Biochemist: The target is a CZB domain-containing protein from Rhodobacterales, with the sequence: MDKVDLDRQIKDAVGAHGCWKLQLKEAVATGKLPWSAEQISQDDQCTFGKWLVKLRQDPEIGDSPYFRAVAQAHSRFHQAAGHIATCVEKNRRDAAAELLSSGDFQKIADRLGKAIIDWRKSLH

The starting binder is a nanobody, numbered sequentially along its chain: QLQLVESGGGLVQAGGSLRLSCTASGSTVGMGWFRQGPGKEREFVAVITMESGEAYYVDSVKGRFTISRDNAKNTLYLQMNSLKSEDTAVYYCAAHTGGPPFDFYWGKGTRVTVSS

Structure prediction before any mutation:
């Protein structure tokens, strides 16, 4: 895989995560989700996650501690989002709102962002 | 495939205003603006949920930029006031259609240049 093409794909994938956080806030406010909590919790259903699964097969990429940190942080992000979505599905919107406002979800999102930035740097 | 067409970029003096538009070829669940300044990484600017109109901004634009939408036209707007030289960037529209999480469509971008 061309490293310039890889870097572009990483930039595009990172940009999507912010919109996802806002969608969870709307889901809490309205009680509506376009996906099931199970779908949201799976880290291999989105295009970025499917791409990470493919890249893991390449030892030069998949054995990198930077790649592994991204994969772990990405999985953690989906688990946290899925937990919030479960609260929405079970009509526990106050619990979902508390999870979003507590700062814990923001820390998880920040760790994913940092891991991706570090991975991009390691490819230069 | 969802297509996004941005417009409204241009050259403006510091302190001035611009209004960006982005029209989607179909319905979206959420839309937002991202930007990439010279020598910088692409960064989040603002997003809006299309159903509720709830918006979220990066701290550096709060109070100066307003994101809005017109669901009947599948169109996203960004009103940019009190522009600063550090707002100079290519502004990208992004949209999500309710497919898998983190699957967003991107426009080609519109250039905004803020001169001092």
């Amino acid at each position: 895989m061309d490293k310039v093409d890889l870097d572009r794909q990483i930039k595009d994938a990172v940009g999507a995560h912010g919109c996802w956080k806002l969608q969870l806030k709307e889901a809490v406010a309205t009680g509506k989700l376009p996906w099931s909590a199970e779908q949201i919790s799976q880290d291999d259903q989105c295009t970025f996650g499917k791409w990470l699964v493919k890249l893991r097969q390449d030892p030069e990429i998949g054995d990198s501690p930077y790649f592994r940190a991204v994969a772990q942080a990405h999985s953690r992000f989906h688990q946290a989002a899925g937990h919030i979505a479960t609260c929405v599905e079970k009509n526990r919107r106050d619990a979902a709102a508390e999870l979003l406002s507590s700062g814990d979800f923001q820390k998880i999102a920040d760790r994913l962002g940092k891991a991706i930035i570090d991975w991009r740097k390691s490819l230069h | 495939q969802l297509q996004l067409v941005e417009s409204g970029g241009g050259l403006v003096q510091a302190g001035g205003s611009l209004r960006l538009s982005c029209t989607a070829s179909g319905s979206t669940v959420g839309m937002g603006w991202f930007r990439q300044g010279p020598g910088k990484e692409r960064e989040f600017v603002a997003v809006i949920t299309m159903e509720s109109g709830e918006a979220y901004y990066v701290d550096s634009v709060k109070g100066r930029f307003t994101i809005s939408r017109d669901n009947a036209k599948n169109t996203l707007y960004l009103q940019m006031n009190s522009l600063k030289s550090e707002d100079t960037a290519v502004y990208y529209c992004a949209a999500h259609t309710g497919g898998p999480p983190f699957d967003f469509y991107w426009g080609k971008g519109t250039r905004v240049t803020v001169s001092s």

Structural biologist: All the structures and binding outcomes here are computed predictions, not measurements.

Biochemist: What does P101V/D103G do to the starting binder?

Structural biologist: The pair is predicted to destabilize the complex. Binder Pro101 originally rests against target Trp35 and Ile40, while binder Asp103 hydrogen-bonds to the backbone and side chain of target Thr47. Glycine has no side chain to make those bonds, but the variant cannot be placed reliably, and either substitution could be responsible.

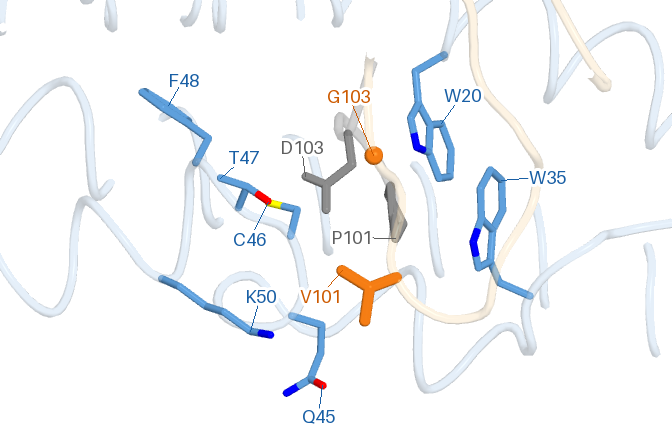
P101V/D103G laid onto the earlier pose, with old side chains gray, new ones orange, and target residues including Trp35 and Thr47 blue. Throughout, dashed lines are the polar contacts of just the one model drawn; some don't hold up in repeat predictions, and the text doesn't count them.

Biochemist: Back on the starting design, what about T49F/E54T?

Structural biologist: Predicted binding is much stronger, making this the running best. Binder Thr49 lies against target Glu26, and the larger phenylalanine covers target Gln23 too. Binder position 54 only grazes the target, at Lys25 before and Glu26 after. Elsewhere, binder Val29 meets target Pro34, binder Ser52 hydrogen-bonds to Glu26, and binder Phe44 replaces Val47 against target Leu22. Broader packing may help, as may removing an acid near Glu26, but this trial cannot separate them.

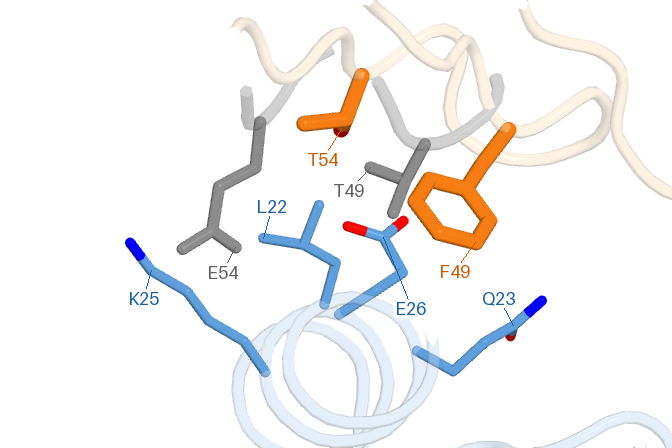
T49F/E54T beside target Leu22, Gln23, Lys25 and Glu26.

Biochemist: How does F49L fare on that background?

Structural biologist: It ranks far lower. The binder loses the ring lying across target Gln23 and Glu26, and no dependable pose emerges. Leucine is hydrophobic too, so I infer that this helical surface favors a broad, flat side chain over a branched one.

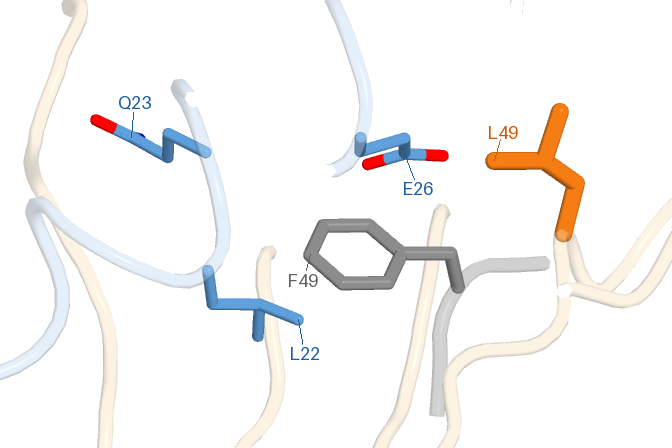
F49L with target Leu22, Gln23 and Glu26.

Biochemist: What happens with G98K?

Structural biologist: It is predicted to stabilize the complex greatly, and joins the running best. The local contacts don't explain why, since glycine and lysine both just brush target Trp35. Farther away, binder Gln36 and Arg42 gain a hydrogen bond and packing, respectively, with target Lys11, while binder Tyr56 loses its hydrogen bond to target Glu26.

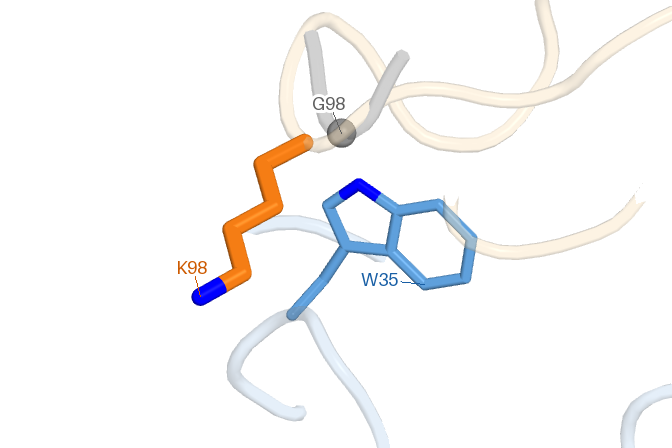
G98K near target Trp35.

Biochemist: And removing a hydroxyl with Y56F?

Structural biologist: Predicted binding is essentially unchanged, so the binder keeps Tyr56. Either ring sits against target Leu22 and Lys25, suggesting that the hydroxyl adds little here. Binder Thr54 picks up a hydrogen bond to target Glu26, without evident benefit.

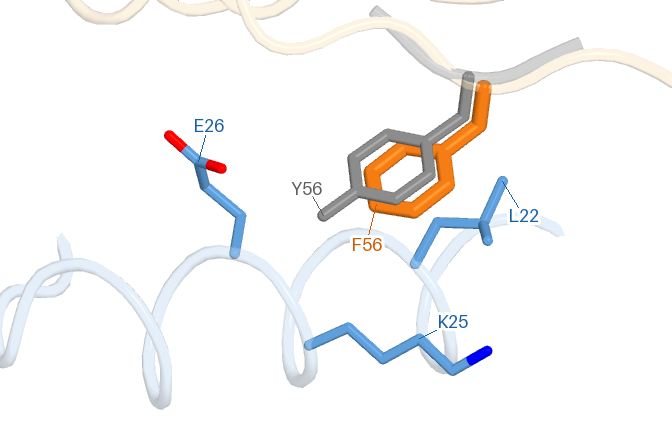
Y56F alongside target Leu22, Lys25 and Glu26.

Biochemist: Where does P100F rank?

Structural biologist: Lower than the running best. Binder Pro100 skims target Trp35, Gln45 and Cys46, whereas phenylalanine skims only Trp35. The backbone hydrogen bond to Trp35 moves from binder Gly99 to Lys98, and the binder's hydrogen bond and packing at target Lys11 disappear. Proline probably contributes by shaping the loop.

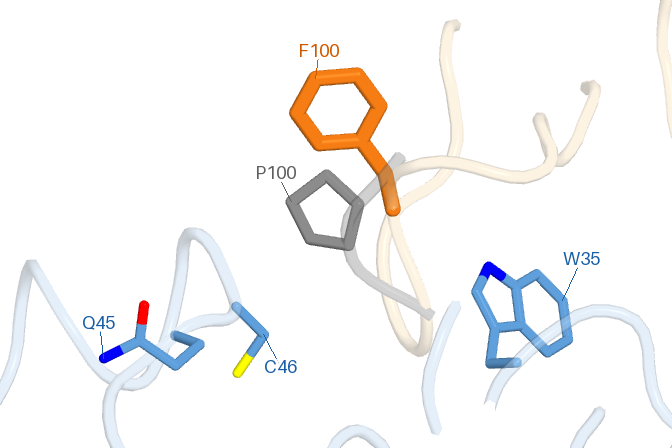
P100F near target Trp35, Gln45 and Cys46.

Biochemist: What is the effect of H96K?

Structural biologist: It ranks about level and is not carried forward. Binder His96 hydrogen-bonds to target Gln23 and leans on target Trp35; lysine retains only the Trp35 contact. Binder Tyr56 regains its hydrogen bond to target Glu26, which may compensate.

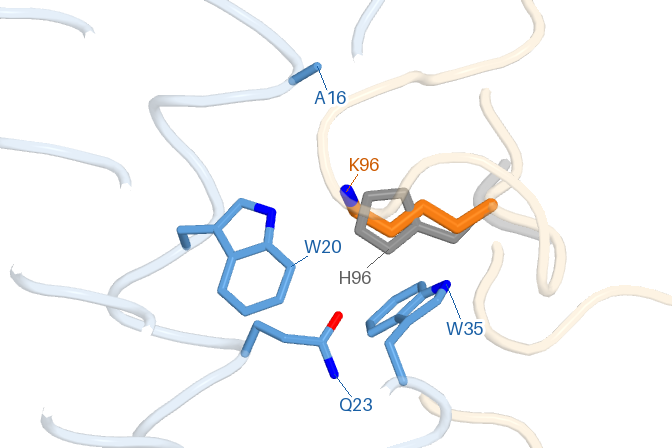
H96K with target Trp20, Gln23 and Trp35.

Biochemist: What comes of P100Q/F102P?

Structural biologist: Predicted binding is much weaker. Binder Phe102 normally nestles among target His17, Trp20, Ile40, Cys46, Phe77 and His78. Proline there keeps Trp20 and Ile40 but otherwise shifts to target Trp35 and Gln39. Binder Gln100, replacing a lightly touching proline, hydrogen-bonds to Gln39. Vacating the aromatic pocket is a likely cost, although both substitutions could reshape the loop.

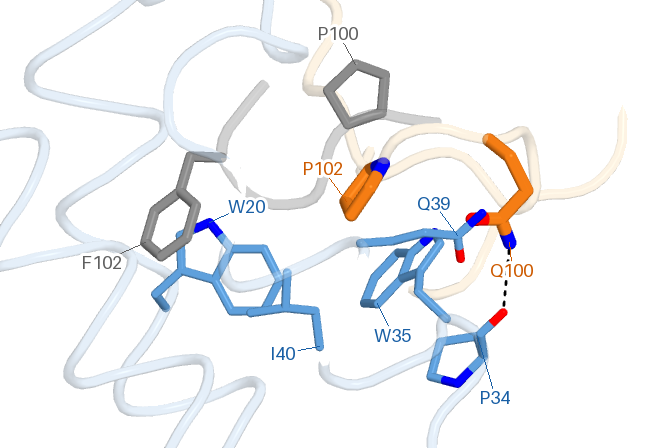
P100Q/F102P with the old binder laid onto the new pose, near target Trp20, Trp35, Gln39 and Ile40.

Biochemist: How about a positive charge, with F49R?

Structural biologist: That is predicted to destabilize the complex severely. Arginine forms a salt bridge with target Glu26 and reaches target Pro34, but gives up the ring's packing against target Gln23. The salt bridge from binder Arg42 to target Asp12 also goes, as does binder Phe34's contact with target Gly15. A new charge pair apparently cannot replace the aromatic face.

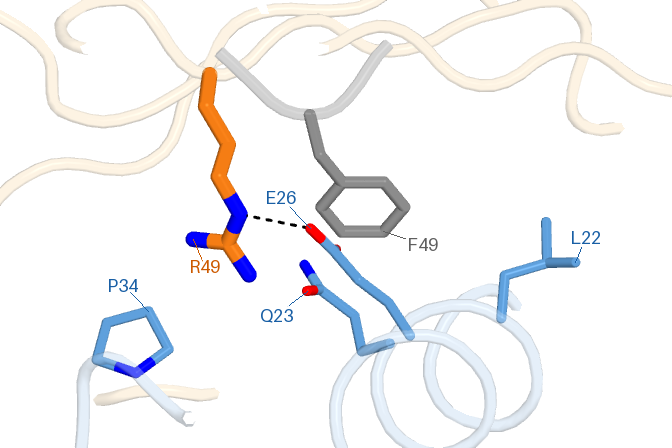
F49R beside target Gln23, Glu26 and Pro34.

Biochemist: What does P101L give?

Structural biologist: A design that ranks far lower. In the running best, binder Pro101 fits against target Trp20, Trp35 and Ile40, and its backbone hydrogen-bonds to Trp20. Leucine loses Trp20 altogether and touches target Gln45 and Cys46 instead. Contacts with target Lys11, Asp12 and Gly15 suffer too, suggesting that the whole binder sits differently.

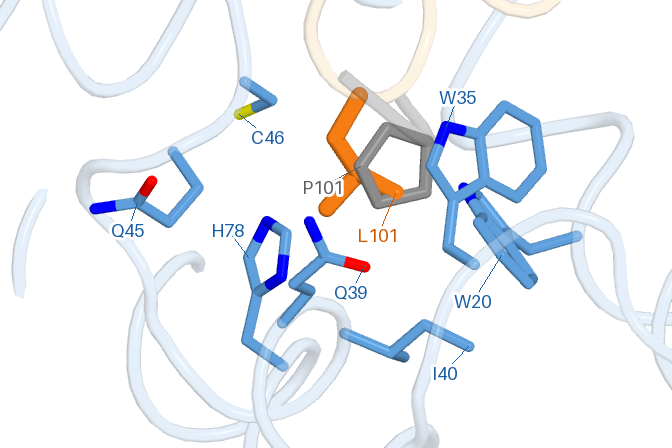
P101L among target Trp20, Trp35, Ile40, Gln45 and Cys46.

Biochemist: And an unbranched side chain there, P101M?

Structural biologist: Predicted binding is again much weaker. Methionine keeps target Trp35 and Ile40 and adds Gln39 and Gln45, but it also abandons target Trp20. Since both hydrophobic replacements do this, proline's compact ring and constrained backbone seem to be what suits the site.

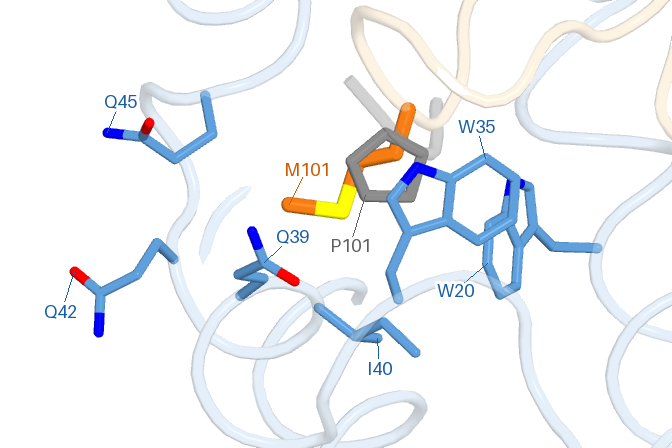
P101M among target Trp20, Trp35, Gln39, Ile40 and Gln45.

Biochemist: How does G99K compare with the running best?

Structural biologist: It ranks lower. The backbone hydrogen bond to target Trp35 survives, but the lysine side chain adds no contact, and binder Gln36 and Arg42 lose their hold on target Lys11. Glycine may permit a loop shape that lysine disfavors, though the local contacts don't settle it.

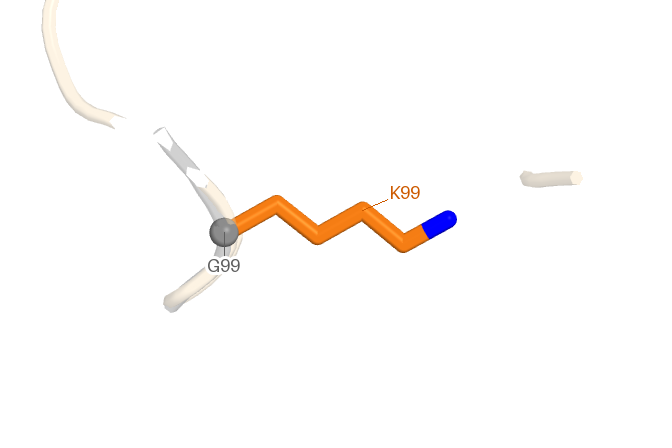
G99K, with no target residue close enough to be drawn.

Biochemist: What about F49Y/S52R?

Structural biologist: Predicted binding stays about the same, and neither substitution is kept. Binder Tyr49 preserves the packing against target Gln23 and Glu26, adds target Leu22, and hydrogen-bonds to Gln23's backbone. Binder Arg52 replaces serine's hydrogen bond to Glu26 with a salt bridge and touches target Thr30, while binder His96 loses its bond to Gln23. This fits an aromatic preference at position 49, and shows that extra contacts need not raise a design's rank.

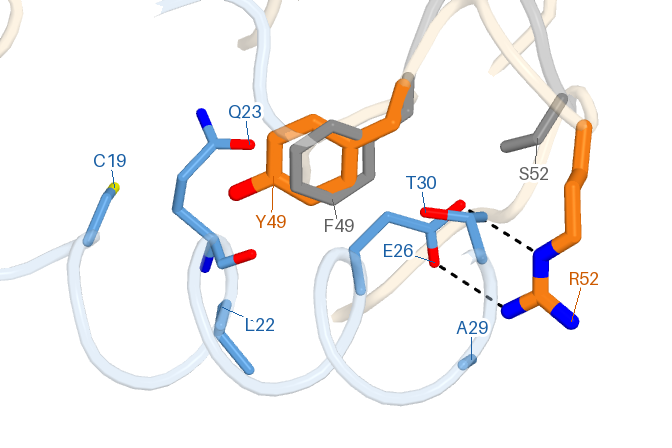
F49Y/S52R with target Leu22, Gln23, Glu26 and Thr30.

Biochemist: What happens when F102Y adds a hydroxyl?

Structural biologist: It is predicted to destabilize the complex sharply. Tyrosine leaves the pocket that phenylalanine occupies by target His17, Phe77 and His78. It lies instead against target Trp35, Gln39 and Gln45, hydrogen-bonding to Gln39. Presumably the pocket lacks either room or a polar partner for the hydroxyl.

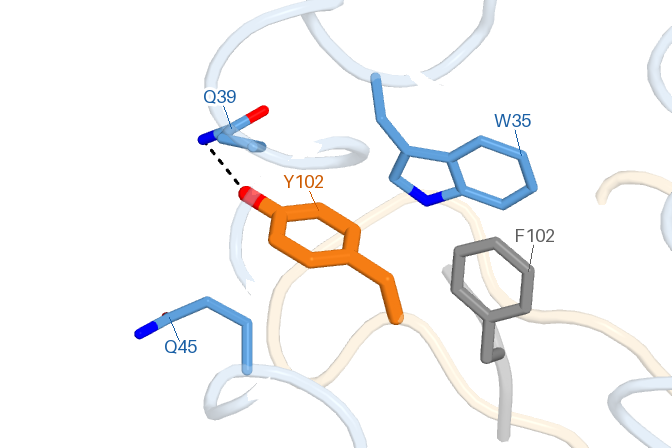
F102Y with the old binder laid onto the new pose, near target Trp35, Gln39 and Gln45.

Biochemist: And D103L?

Structural biologist: That variant ranks far lower. Binder Asp103 sits against target Cys46 and Thr47, hydrogen-bonding to the latter's backbone and side chain. Leucine, similar in shape but nonpolar, makes only glancing contact with target Thr47 and Lys50. The carboxylate therefore looks like an anchor for this loop.

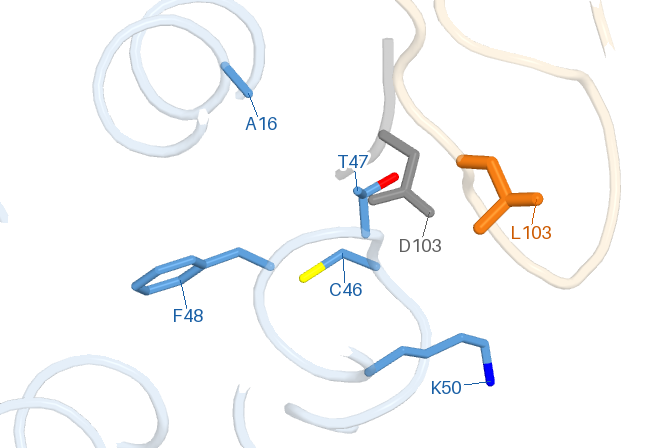
D103L beside target Cys46, Thr47 and Lys50.

Biochemist: How does G30S/Y56N turn out?

Structural biologist: Predicted binding is stronger, and this becomes the running best. Binder position 30 has no consistent target contact before or after. Binder Asn56 keeps tyrosine's contact with target Leu22 but drops target Lys25. Binder Phe49 now reaches Leu22, binder Thr54 hydrogen-bonds to target Glu26, and binder His96 trades its bond to target Gln23 for packing against target Trp20. The gain may be indirect, and neither substitution can be credited alone.

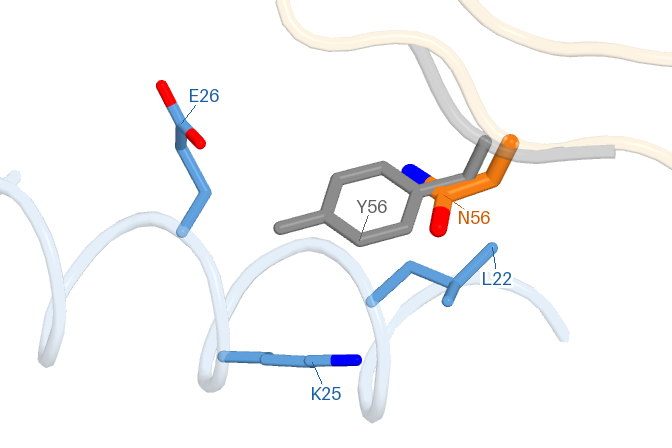
Y56N near target Leu22, Lys25 and Glu26.

Biochemist: From there, what does N56E do?

Structural biologist: It is predicted to destabilize the complex, so Asn56 stays in the binder. Glutamate keeps the contact with target Leu22 and adds a salt bridge to target Lys25, while binder Arg42 loses its packing against target Lys11. Perhaps the bridge does not repay the cost of drawing a charge partly out of water.

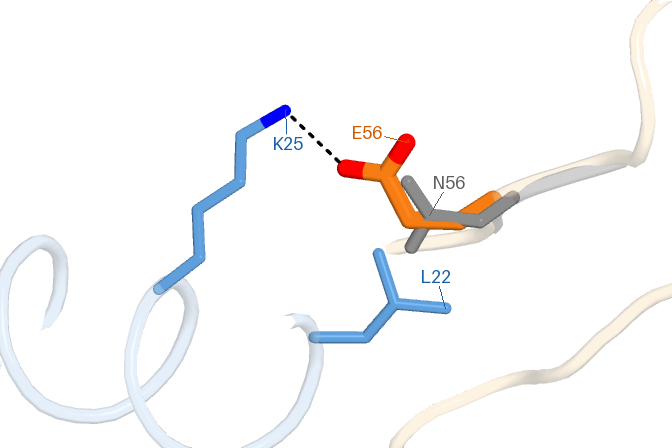
N56E with target Leu22 and Lys25.

Biochemist: What about H96D?

Structural biologist: It ranks higher and is carried forward. Histidine lies against target Trp20 and Trp35; aspartate keeps Trp35 and hydrogen-bonds to target Gln23. Binder Thr97 gains a backbone hydrogen bond to Trp35, and binder Arg42 bonds to the backbone of target Lys11, although binder Pro101 loses its bond to Trp20. A short hydrogen-bond acceptor may suit this spot, since lysine brings no gain in the earlier trial.

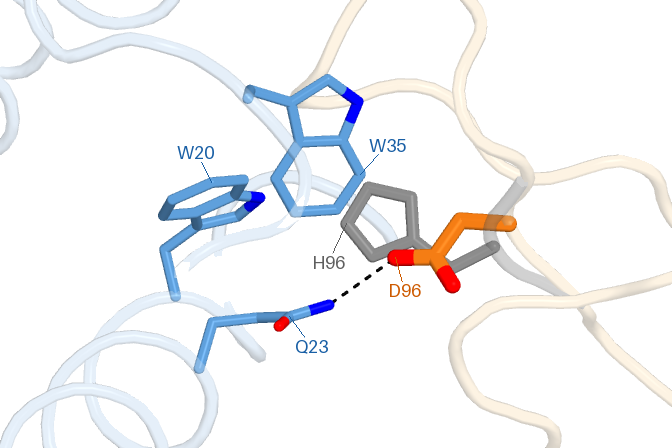
H96D beside target Trp20, Gln23 and Trp35.

Biochemist: Which design ranks highest overall?

Structural biologist: The one carrying G30S/T49F/E54T/Y56N/H96D/G98K. Its predicted binding is much stronger than the starting design's, and its interface is modelled with confidence. Its sequence is: QLQLVESGGGLVQAGGSLRLSCTASGSTVSMGWFRQGPGKEREFVAVIFMESGTANYVDSVKGRFTISRDNAKNTLYLQMNSLKSEDTAVYYCAADTKGPPFDFYWGKGTRVTVSS

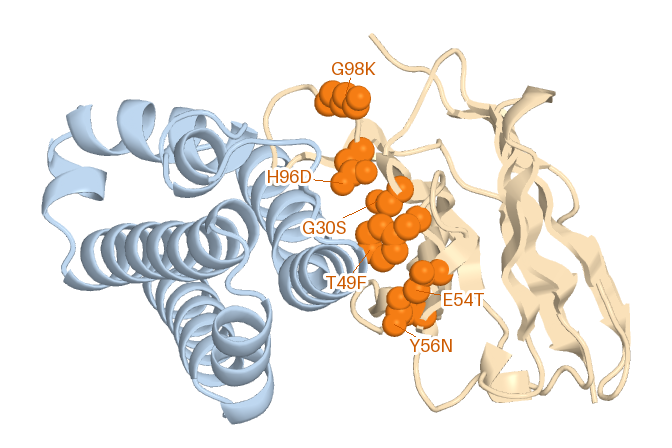
The whole final complex, with the target pale blue, the binder pale orange, and side chains that differ from the start as orange spheres.

Biochemist: So what does this target want from a binder?

Structural biologist: The predictions favor a closely fitted binder loop: Pro101 against target Trp20, Trp35 and Ile40, Phe102 in the pocket by target His17, Phe77 and His78, and Asp103 hydrogen-bonded to target Thr47. Binder Gly99 and Pro100 probably support its shape. They also favor an aromatic ring at binder position 49, across target Leu22, Gln23 and Glu26, along with binder Asp96 and, for less clear reasons, Lys98. Binder Ser30, Thr54 and Asn56 are favored only as parts of pairs.

Around these, the modelled interface includes binder Phe34, Phe44, Phe104 and Trp106 along the target helix bearing Gly15 and Cys19, plus salt bridges from binder Glu41, Arg42 and Glu51 to target Arg120, Asp12 and Lys32, respectively. No trial varies those positions.

In the binder, the predictions argue most strongly against leucine or arginine at 49, larger hydrophobic residues at 101, tyrosine at 102 and a nonpolar residue at 103, and less strongly against Glu56, Lys99 and Phe100. They favor preserving the aromatic packing and the loop's fit over adding a salt bridge at their expense.